Scientist: The target is a LysR family transcriptional regulator from Staphylococcaceae: MQEEDYKILAMLNKEQSFTKAAKRLFMSQPLLSYRLKKIEKDFGINIVEKMGNQFKFTPEGEYLVKFSNKVLFEIQNLKSNINELRENLKGNMKLGANTNFAIYTMPELIQQYYQAYTDIYISMTSGWSIEILEQMENNDLDVGILTGDYDWYGQKILLKRDPLTIISKKPISLKHLHQEYRIVYKSHQNFNTYIELENSITKSINDWWNERYDTYARNIFQADKIEICKKFVEKGMGYAIVPKSCILDNDSFYTKDLKFKNGDSITRNTWLLYREEAMNNDIKNFISFCKIYFEIE

The starting minibinder is: GTVKIRYGNVIIEAKPVGKKLEMRLRREEITEWSYVTIYFETKEEAEEFAEKIKDENEPALDFVIDLYEIVLRFGDDW

Folding the sequences together gives this model.
């Protein structure tokens, strides 16, 4: 098998589509199909099974995908390590985090980490959780921190179940909340008027509301950043719903956590992703520090 | 009633409710659902779409999978 064969297997697993995988690899679908069949012939196995318009990896195919991801990762490490030797760089850790974690949690986490570990350069990128996952899958990051439970080949640690809470400039009455204006956090616009897309957190907020009230919330303003929502709440324009970790020590809000009538909370679940086979002392130290910081056993 | 479909590693649960088709989707290996609602002009259209996605050869199922990818990429990221 050649490096390109490993890339084909990895991309098919990632995209779950021959057409999309071929586009991402800058080849035609017939060429991708031909190369996959050649691998099957060389090993005397079936890698995929047709399932109507889709496909499913066989057990042998799943094994080859796992192996391919390992090989690609080792090739990337080799290139990175050679570059570091040539440039005489100090220790370096590539960290990715979803935007809200990067803004509200990462600064304090990193500040405390650097009090204990001063000999490392951390390069950080932020973005959407799915983009952080993609960068992890492409071996562009050593550690990924994201919201939501995504399918990830390597290891993952649940860092925090961060409850959602109401923030307001004035005392909060759940009895009368339906009479108050809501400043809505929405990081993405609806697709159109005929299709509504929701993640599990947004769905749970709506379920929580509908359990308690017979009317729609009085949405007065919508913003694509939690930071913006907080500023409008500070001006007394209404309340917002944010993860509790987005409330900093110097913020001055009344707060009330969202709980269903059965007592269940709505939580933002934050996961740390890494690769056991890619651990060095710097990554190991950072992960161990996160476990202490988030009180994980 | 509720239509339950497995398409590769994606689990789809769909329920027609009046003029709407309410769906939730996830991969087998993850615990969190993504939610998609399609609004139709008639109840019969919503029910017909729900029947179409049972057929793995129908474009309706491919469209639903494309919406799942959109919600993963462009849904609210808390």
């Amino acid at each position: 098998m050649q490096e390109e064969d490993y890339k084909i297997l990895a991309m098919l697993n990632k995209e779950q589509s021959f057409t999309k995988a071929a586009k991402r690899l800058f080849m035609s679908q017939p060429l991708l199909s031909y190369r996959l069949k050649k691998i099957e012939k060389d090993f005397g196995i079936n890698i995929v099974e047709k399932m109507g318009n889709q496909f499913k990896f066989t057990p042998e195919g799943e094994y080859l995908v796992k192996f391919s991801n390992k090989v690609l990762f080792e090739i990337q490490n080799l290139k990175s390590n050679i570059n570091e030797l040539r440039e005489n760089l100090k220790g370096n850790m590539k960290l990715g985090a979803n935007t809200n974690f990067a803004i509200y949690t990462m600064p304090e986490l990193i500040q405390q980490y650097y009090q204990a570990y001063t000999d490392i350069y951390i390069s950080m990128t932020s973005g959407w959780s799915i983009e952080i996952l993609e960068q992890m899958e492409n071996n562009d990051l050593d550690v990924g921190i994201l919201t939501g439970d995504y399918d990830w080949y390597g290891q993952k640690i649940l860092l925090k179940r961060d409850p959602l809470t109401i923030i307001s400039k004035k005392p909060i009455s759940l009895k009368h909340l339906h009479q108050e204006y809501r400043i809505v956090y929405k990081s993405h616009q609806n697709f159109n008027t005929y299709i509504e897309l929701e993640n599990s957190i947004t769905k749970s907020i709506n379920d929580w509301w509908n359990e308690r009230y017979d009317t729609y919330a009085r949405n007065i303003f919508q913003a694509d950043k939690i930071e913006i929502c907080k500023k409008f709440v500070e001006k007394g324009m209404g309340y917002a719903i944010v993860p509790k970790s987005c409330i900093l020590d110097n913020d001055s809000f009344y707060t009330k956590d969202l709980k269903f009538k059965n007592g269940d909370s709505i939580t933002r679940n934050t996961w740390l992703l890494y690769r056991e086979e890619a651990m060095n002392n710097d990554i190991k130290n950072f992960i161990s520090f996160c476990k202490i910081y988030f009180e994980i056993e | 009633g509720t239509v339950k479909i497995r398409y590769g590693n994606v689990i789809i649960e769909a329920k027609p409710v009046g003029k709407k088709l309410e769906m939730r989707l996830r991969r087998e290996e993850i615990t969190e659902w993504s939610y998609v609602t399609i609004y139709f002009e008639t109840k019969e259209e919503a029910e017909e779409f729900a029947e179409k996605i049972k057929d793995e050869n129908e474009p309706a199922l491919d469209f639903v999978i494309d919406l799942y990818e959109i919600v993963l990429r462009f849904g609210d990221d808390w």

All structures and binding effects here come from computation rather than measurement.

The first candidate changes binder isoleucine 30 to threonine and serine 34 to glutamine. Ile30 rests against target Asp149, and Ser34 grazes target Glu198. How does it fare?

Colleague: It is predicted to fare better and becomes the working design. Thr30 lies against target Asp149, Tyr150 and Asp151, and Gln34 reaches target Asn199. Either polar side chain may suit these largely polar loops.

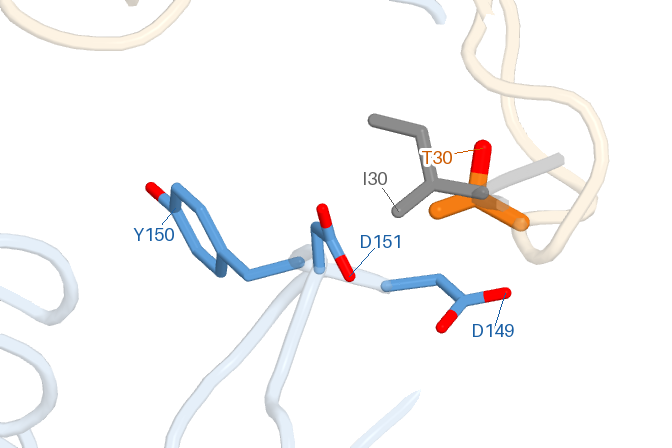
Isoleucine 30 to threonine, with the old side chain gray, the new orange, and target Asp149, Tyr150 and Asp151 blue. Each close-up shows one of several predicted models, with close polar atoms joined by dashes; the text counts only contacts that most of the models share.

Scientist: Binder Tyr39 pairs backbones with target Tyr194, Leu67 touches target Ile195, and Trp78 nestles among target Tyr185, Ile201, Ile205, Pro243 and Arg268. Do tyrosine 39 to asparagine, leucine 67 to tryptophan and tryptophan 78 to phenylalanine favour binding or disfavour it?

Colleague: They strongly disfavour predicted binding and are dropped. No reliable bound structure emerges. Disrupted packing is plausible, but no single substitution can be blamed.

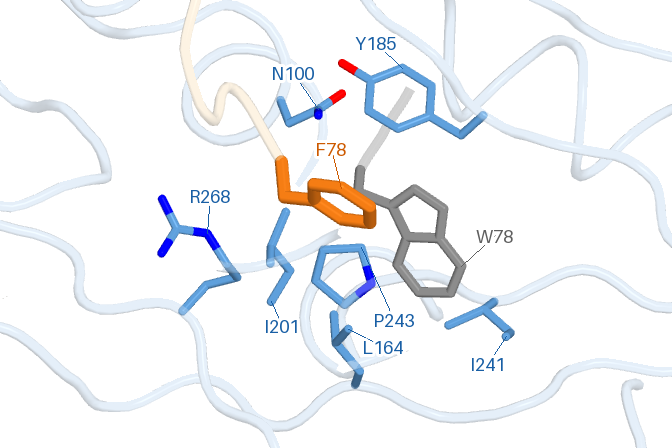
Tryptophan 78 to phenylalanine, with target Tyr185, Ile201, Pro243 and Arg268.

Scientist: Binder Tyr35 pairs backbones with target Glu198 and leans on target Ser200 and Lys203. Predict the outcome of tyrosine 35 to glutamate on complex formation.

Colleague: It is predicted to be heavily disfavoured, so Tyr35 stays. The binder has no dependable placement, suggesting that the ring's packing supports the strand pairing.

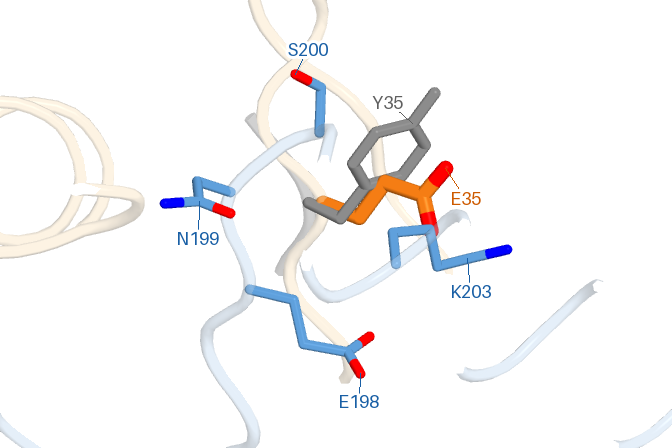
Tyrosine 35 to glutamate, laid onto the earlier pose beside target Glu198, Ser200 and Lys203.

Scientist: Binder Glu29 sits in a loop near target Asp151. If we change glutamate 29 to asparagine, does the binder hold on any differently?

Colleague: Yes, it is expected to hold on better, and this is kept. Asn29 hydrogen-bonds to target Asp151, and removing the negative charge probably relieves repulsion.

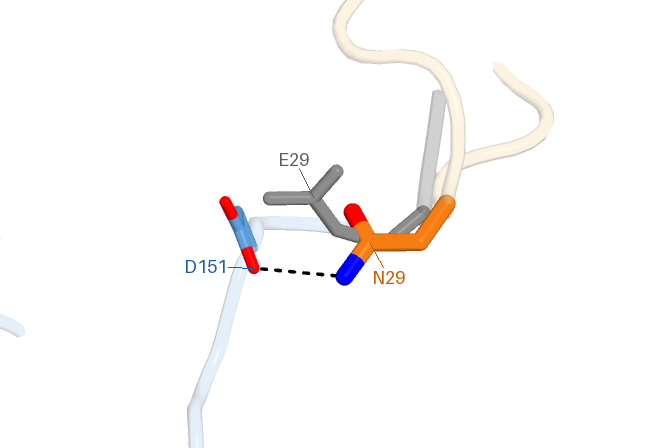
Glutamate 29 to asparagine beside target Asp151, with the old binder laid onto the new pose.

Scientist: Where the binder's second helix ends, Phe74 touches target His188, Gly75 makes little contact, and Asp76 hydrogen-bonds to target Ser187, His188 and Thr202. What do phenylalanine 74 to tyrosine, glycine 75 to valine and aspartate 76 to asparagine do to the complex's strength?

Colleague: They strengthen the modelled complex and carry forward. Tyr74 makes only glancing contact, Val75 settles against target His188 and Leu197 through Asn199, and Asn76 bonds to the target backbone at Tyr185 and Ser187. Valine may fill space that glycine leaves empty, though its contribution isn't isolated.

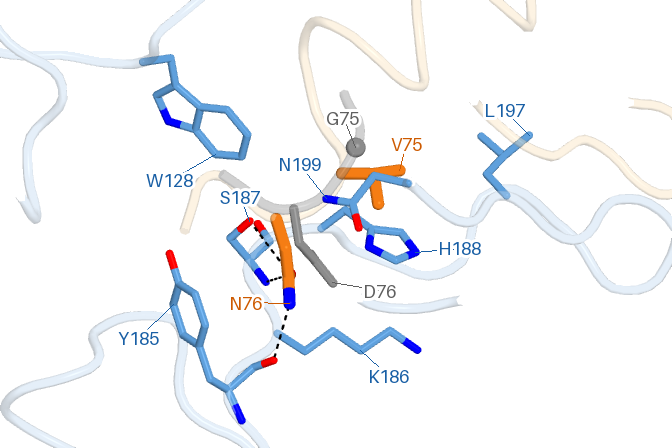
Aspartate 76 to asparagine and glycine 75 to valine, with target Tyr185, Ser187, His188 and Leu197.

Scientist: Binder Leu67 contacts target Phe191 and Ile195, while Tyr74 skims target Trp128, Ser187 and His188. Do leucine 67 to phenylalanine and tyrosine 74 to phenylalanine compromise recognition?

Colleague: Yes, predicted recognition suffers severely, and neither is kept. There is no trustworthy pose. Since earlier working designs tolerate Phe74, crowding by the ring at 67 seems the likelier cause.

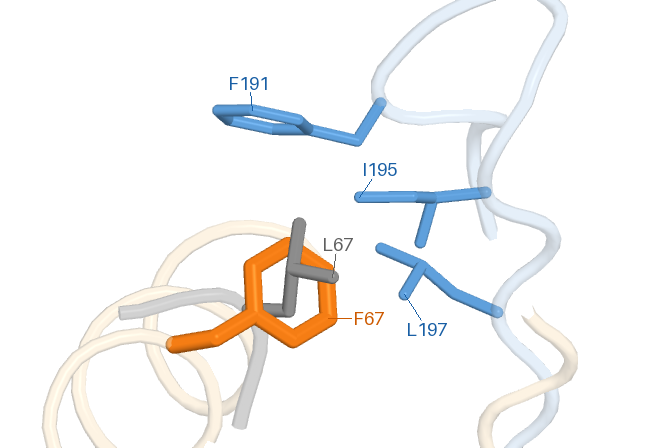
Leucine 67 to phenylalanine, with target Phe191, Ile195 and Leu197.

Scientist: Binder Ile5 has no steady target contact, while Asp77, in the tail, hydrogen-bonds to target Asn98, Ser129 and Thr147. How do isoleucine 5 to valine and aspartate 77 to glutamate fare against the working design?

Colleague: Better, by prediction, so both stay. Val5 remains off the interface, and Glu77 keeps the bonds to target Asn98 and Ser129. Binder Glu32 gains a salt bridge with target Arg268. The longer acid may let the tail resettle, but the contacts give no clear explanation.

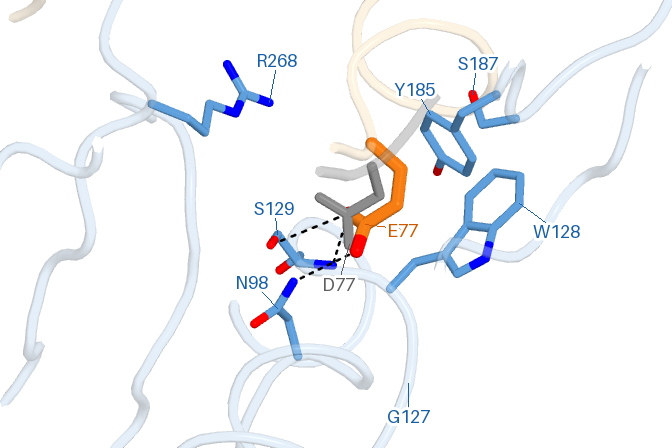
Aspartate 77 to glutamate, with target Asn98, Trp128 and Ser129.

Scientist: In the binder's strands, Arg27 touches target Asp151 and Val36 touches target Leu197. Do arginine 27 to asparagine and valine 36 to isoleucine favour binding or disfavour it?

Colleague: Neither, the prediction suggests, so the working design stands. Asn27 hydrogen-bonds to target Asp151 as binder Asn9 loses that bond, perhaps an even trade. Ile36 still meets target Leu197.

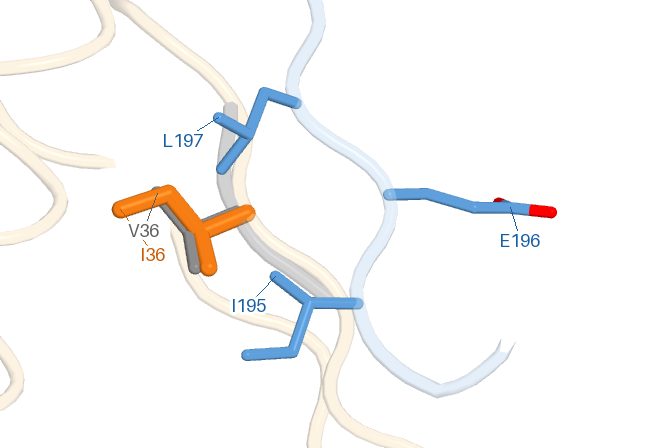
Valine 36 to isoleucine, with target Ile195, Glu196 and Leu197.

Scientist: Binder Val71 lies against target Leu197, and Glu77 bonds to target Asn98 and Ser129. Predict how valine 71 to alanine and glutamate 77 to aspartate affect complex formation.

Colleague: It is predicted to be disfavoured, so both are dropped. Ala71 still touches target Leu197, but Asp77 misses target Asn98, and binder Glu32 loses its salt bridge. Either shortened side chain could be responsible.

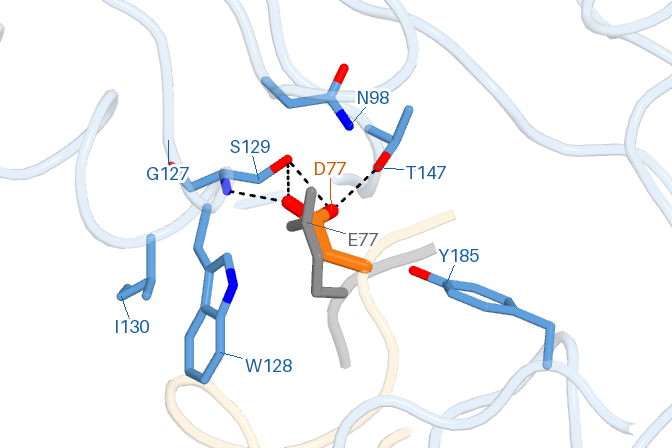
Glutamate 77 to aspartate, with target Asn98, Ser129 and Thr147.

Scientist: Binder Val36 touches target Leu197, Glu41 grazes target Tyr194, and Ile70 rests on target Phe191 and Leu197. With valine 36 to isoleucine, glutamate 41 to aspartate and isoleucine 70 to lysine, does the binder hold on differently?

Colleague: Yes, its predicted hold loosens, and none is kept. Ile36 retains its contact, Asp41 has no steady partner, and Lys70 only brushes target Leu197. Reduced packing may matter in this combination, but the cause isn't isolated.

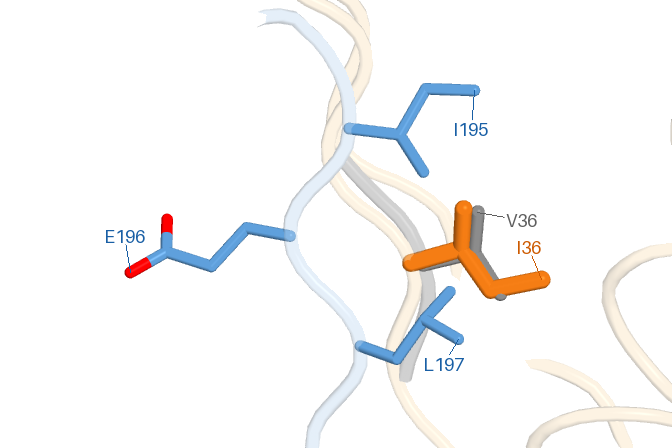
Valine 36 to isoleucine, beside target Ile195, Glu196 and Leu197.

Scientist: Binder Tyr35 lies along target Glu198 and Lys203, and Ile65 scarcely reaches target Lys20. What do tyrosine 35 to valine and isoleucine 65 to leucine do to the complex's strength?

Colleague: They greatly weaken the modelled complex and are discarded. No credible arrangement appears. As with glutamate at 35, losing the ring is the likely reason.

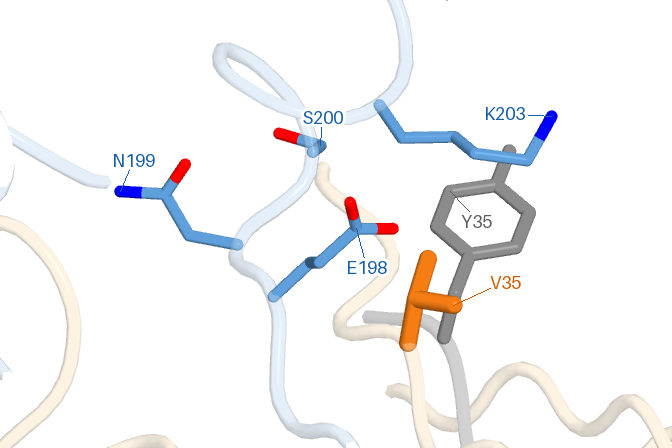
Tyrosine 35 to valine, with target Glu198, Ser200 and Lys203.

Scientist: Binder Arg27 touches target Asp151, Asn57 grazes target Asn53, and Ile70 contacts target Phe191 and Leu197. Do arginine 27 to asparagine, asparagine 57 to aspartate and isoleucine 70 to lysine compromise recognition?

Colleague: No, predicted recognition improves, and all are kept. Asn27 hydrogen-bonds to target Asp151, while Asp57 and Lys70 make little contact. Binder Val75 gains contact with target Asn199, and Trp78's backbone bonds to target Asn98. These tail contacts may help, but Asn27 and Lys70 also appear in discarded candidates, so context seems to matter.

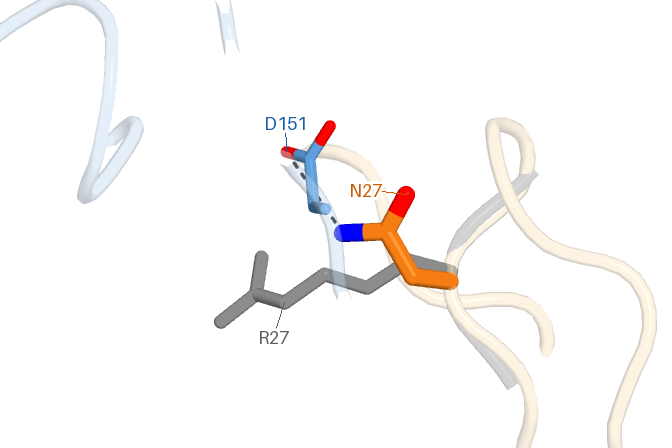
Arginine 27 to asparagine, with target Asp151.

Scientist: Binder Gly8, Gln34 and Tyr74 hydrogen-bond to target Gln54, Ser200 and Ser187, respectively. How does a candidate with glycine 8 to alanine, glutamine 34 to threonine and tyrosine 74 to threonine fare?

Colleague: It is predicted to fare worse and is set aside. Thr74 touches target Phe191 and Leu197, but those hydrogen bonds disappear, along with binder Glu32's salt bridge. Any of these losses could contribute.

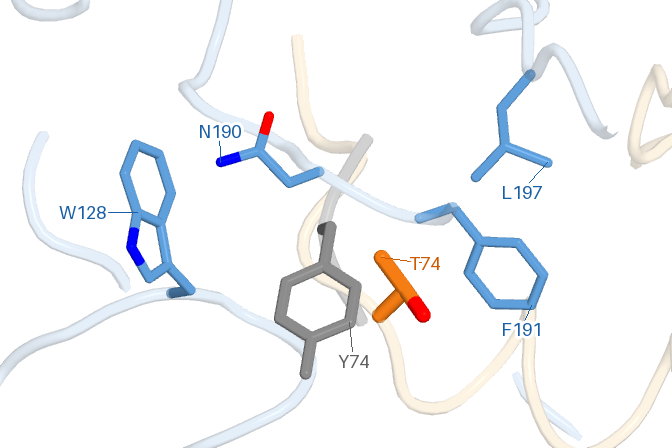
Tyrosine 74 to threonine, with target Trp128, Phe191 and Leu197.

Scientist: Binder Glu32 bonds to the backbone of target Asp149 and pairs with target Arg268, while Val71 touches target Leu197. Do glutamate 32 to tryptophan and valine 71 to phenylalanine favour binding or disfavour it?

Colleague: They sharply disfavour computed binding and are dropped. Trp32 lies along target Gly148 through Tyr150 without the salt bridge. Phe71 still touches target Leu197, but binder Val75 no longer does. Lost charge pairing, added bulk or both may be responsible.

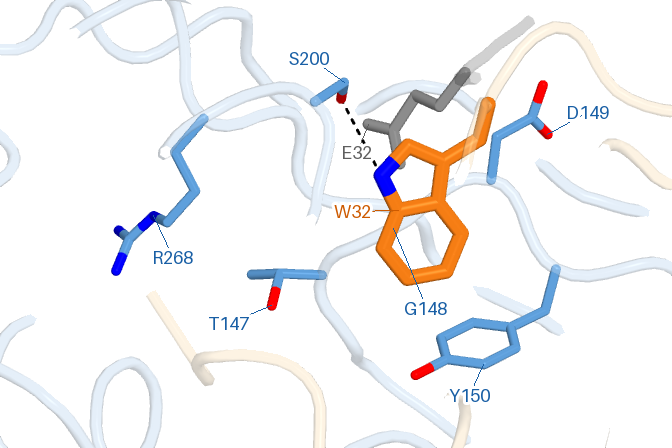
Glutamate 32 to tryptophan, with target Asp149, Tyr150 and Arg268.

Scientist: Which design is best overall?

Colleague: The working design, which is predicted to bind far better than the start. It carries Val5, Asn27, Asn29, Thr30, Gln34, Asp57, Lys70, Tyr74, Val75, Asn76 and Glu77: GTVKVRYGNVIIEAKPVGKKLEMRLRNENTTEWQYVTIYFETKEEAEEFAEKIKDEDEPALDFVIDLYEKVLRYVNEW

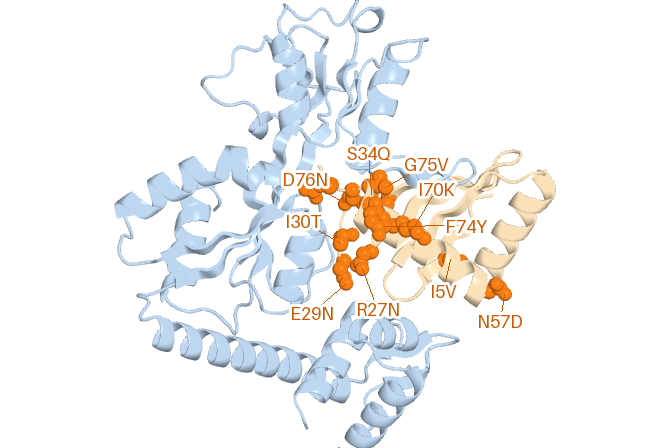
The final complex, with the target pale blue, the binder pale orange, and side chains that differ from the start as orange spheres.

Scientist: What does this target want from a binder?

Colleague: The predictions favour a binder strand whose positions 35, 37 and 39 pair backbones with target Glu198, Glu196 and Tyr194, with tyrosine retained at 35. Beside target Asp149 and Asp151, they favour neutral polar side chains at binder 29 and 30, while glutamate at 32 reaches target Arg268.

On the binder's helix, moderately sized aliphatic residues at 67, 71 and 75 cover target Ile195 and Leu197. In its tail, Asn76 and Glu77 supply hydrogen bonds, and Trp78 fills a largely hydrophobic pocket.

The predictions argue most directly against an acid at binder 29 or 35. Aromatic bulk at 32, 67 or 71 and a smaller ring at 78 also look worth avoiding, though that evidence comes only from combined substitutions.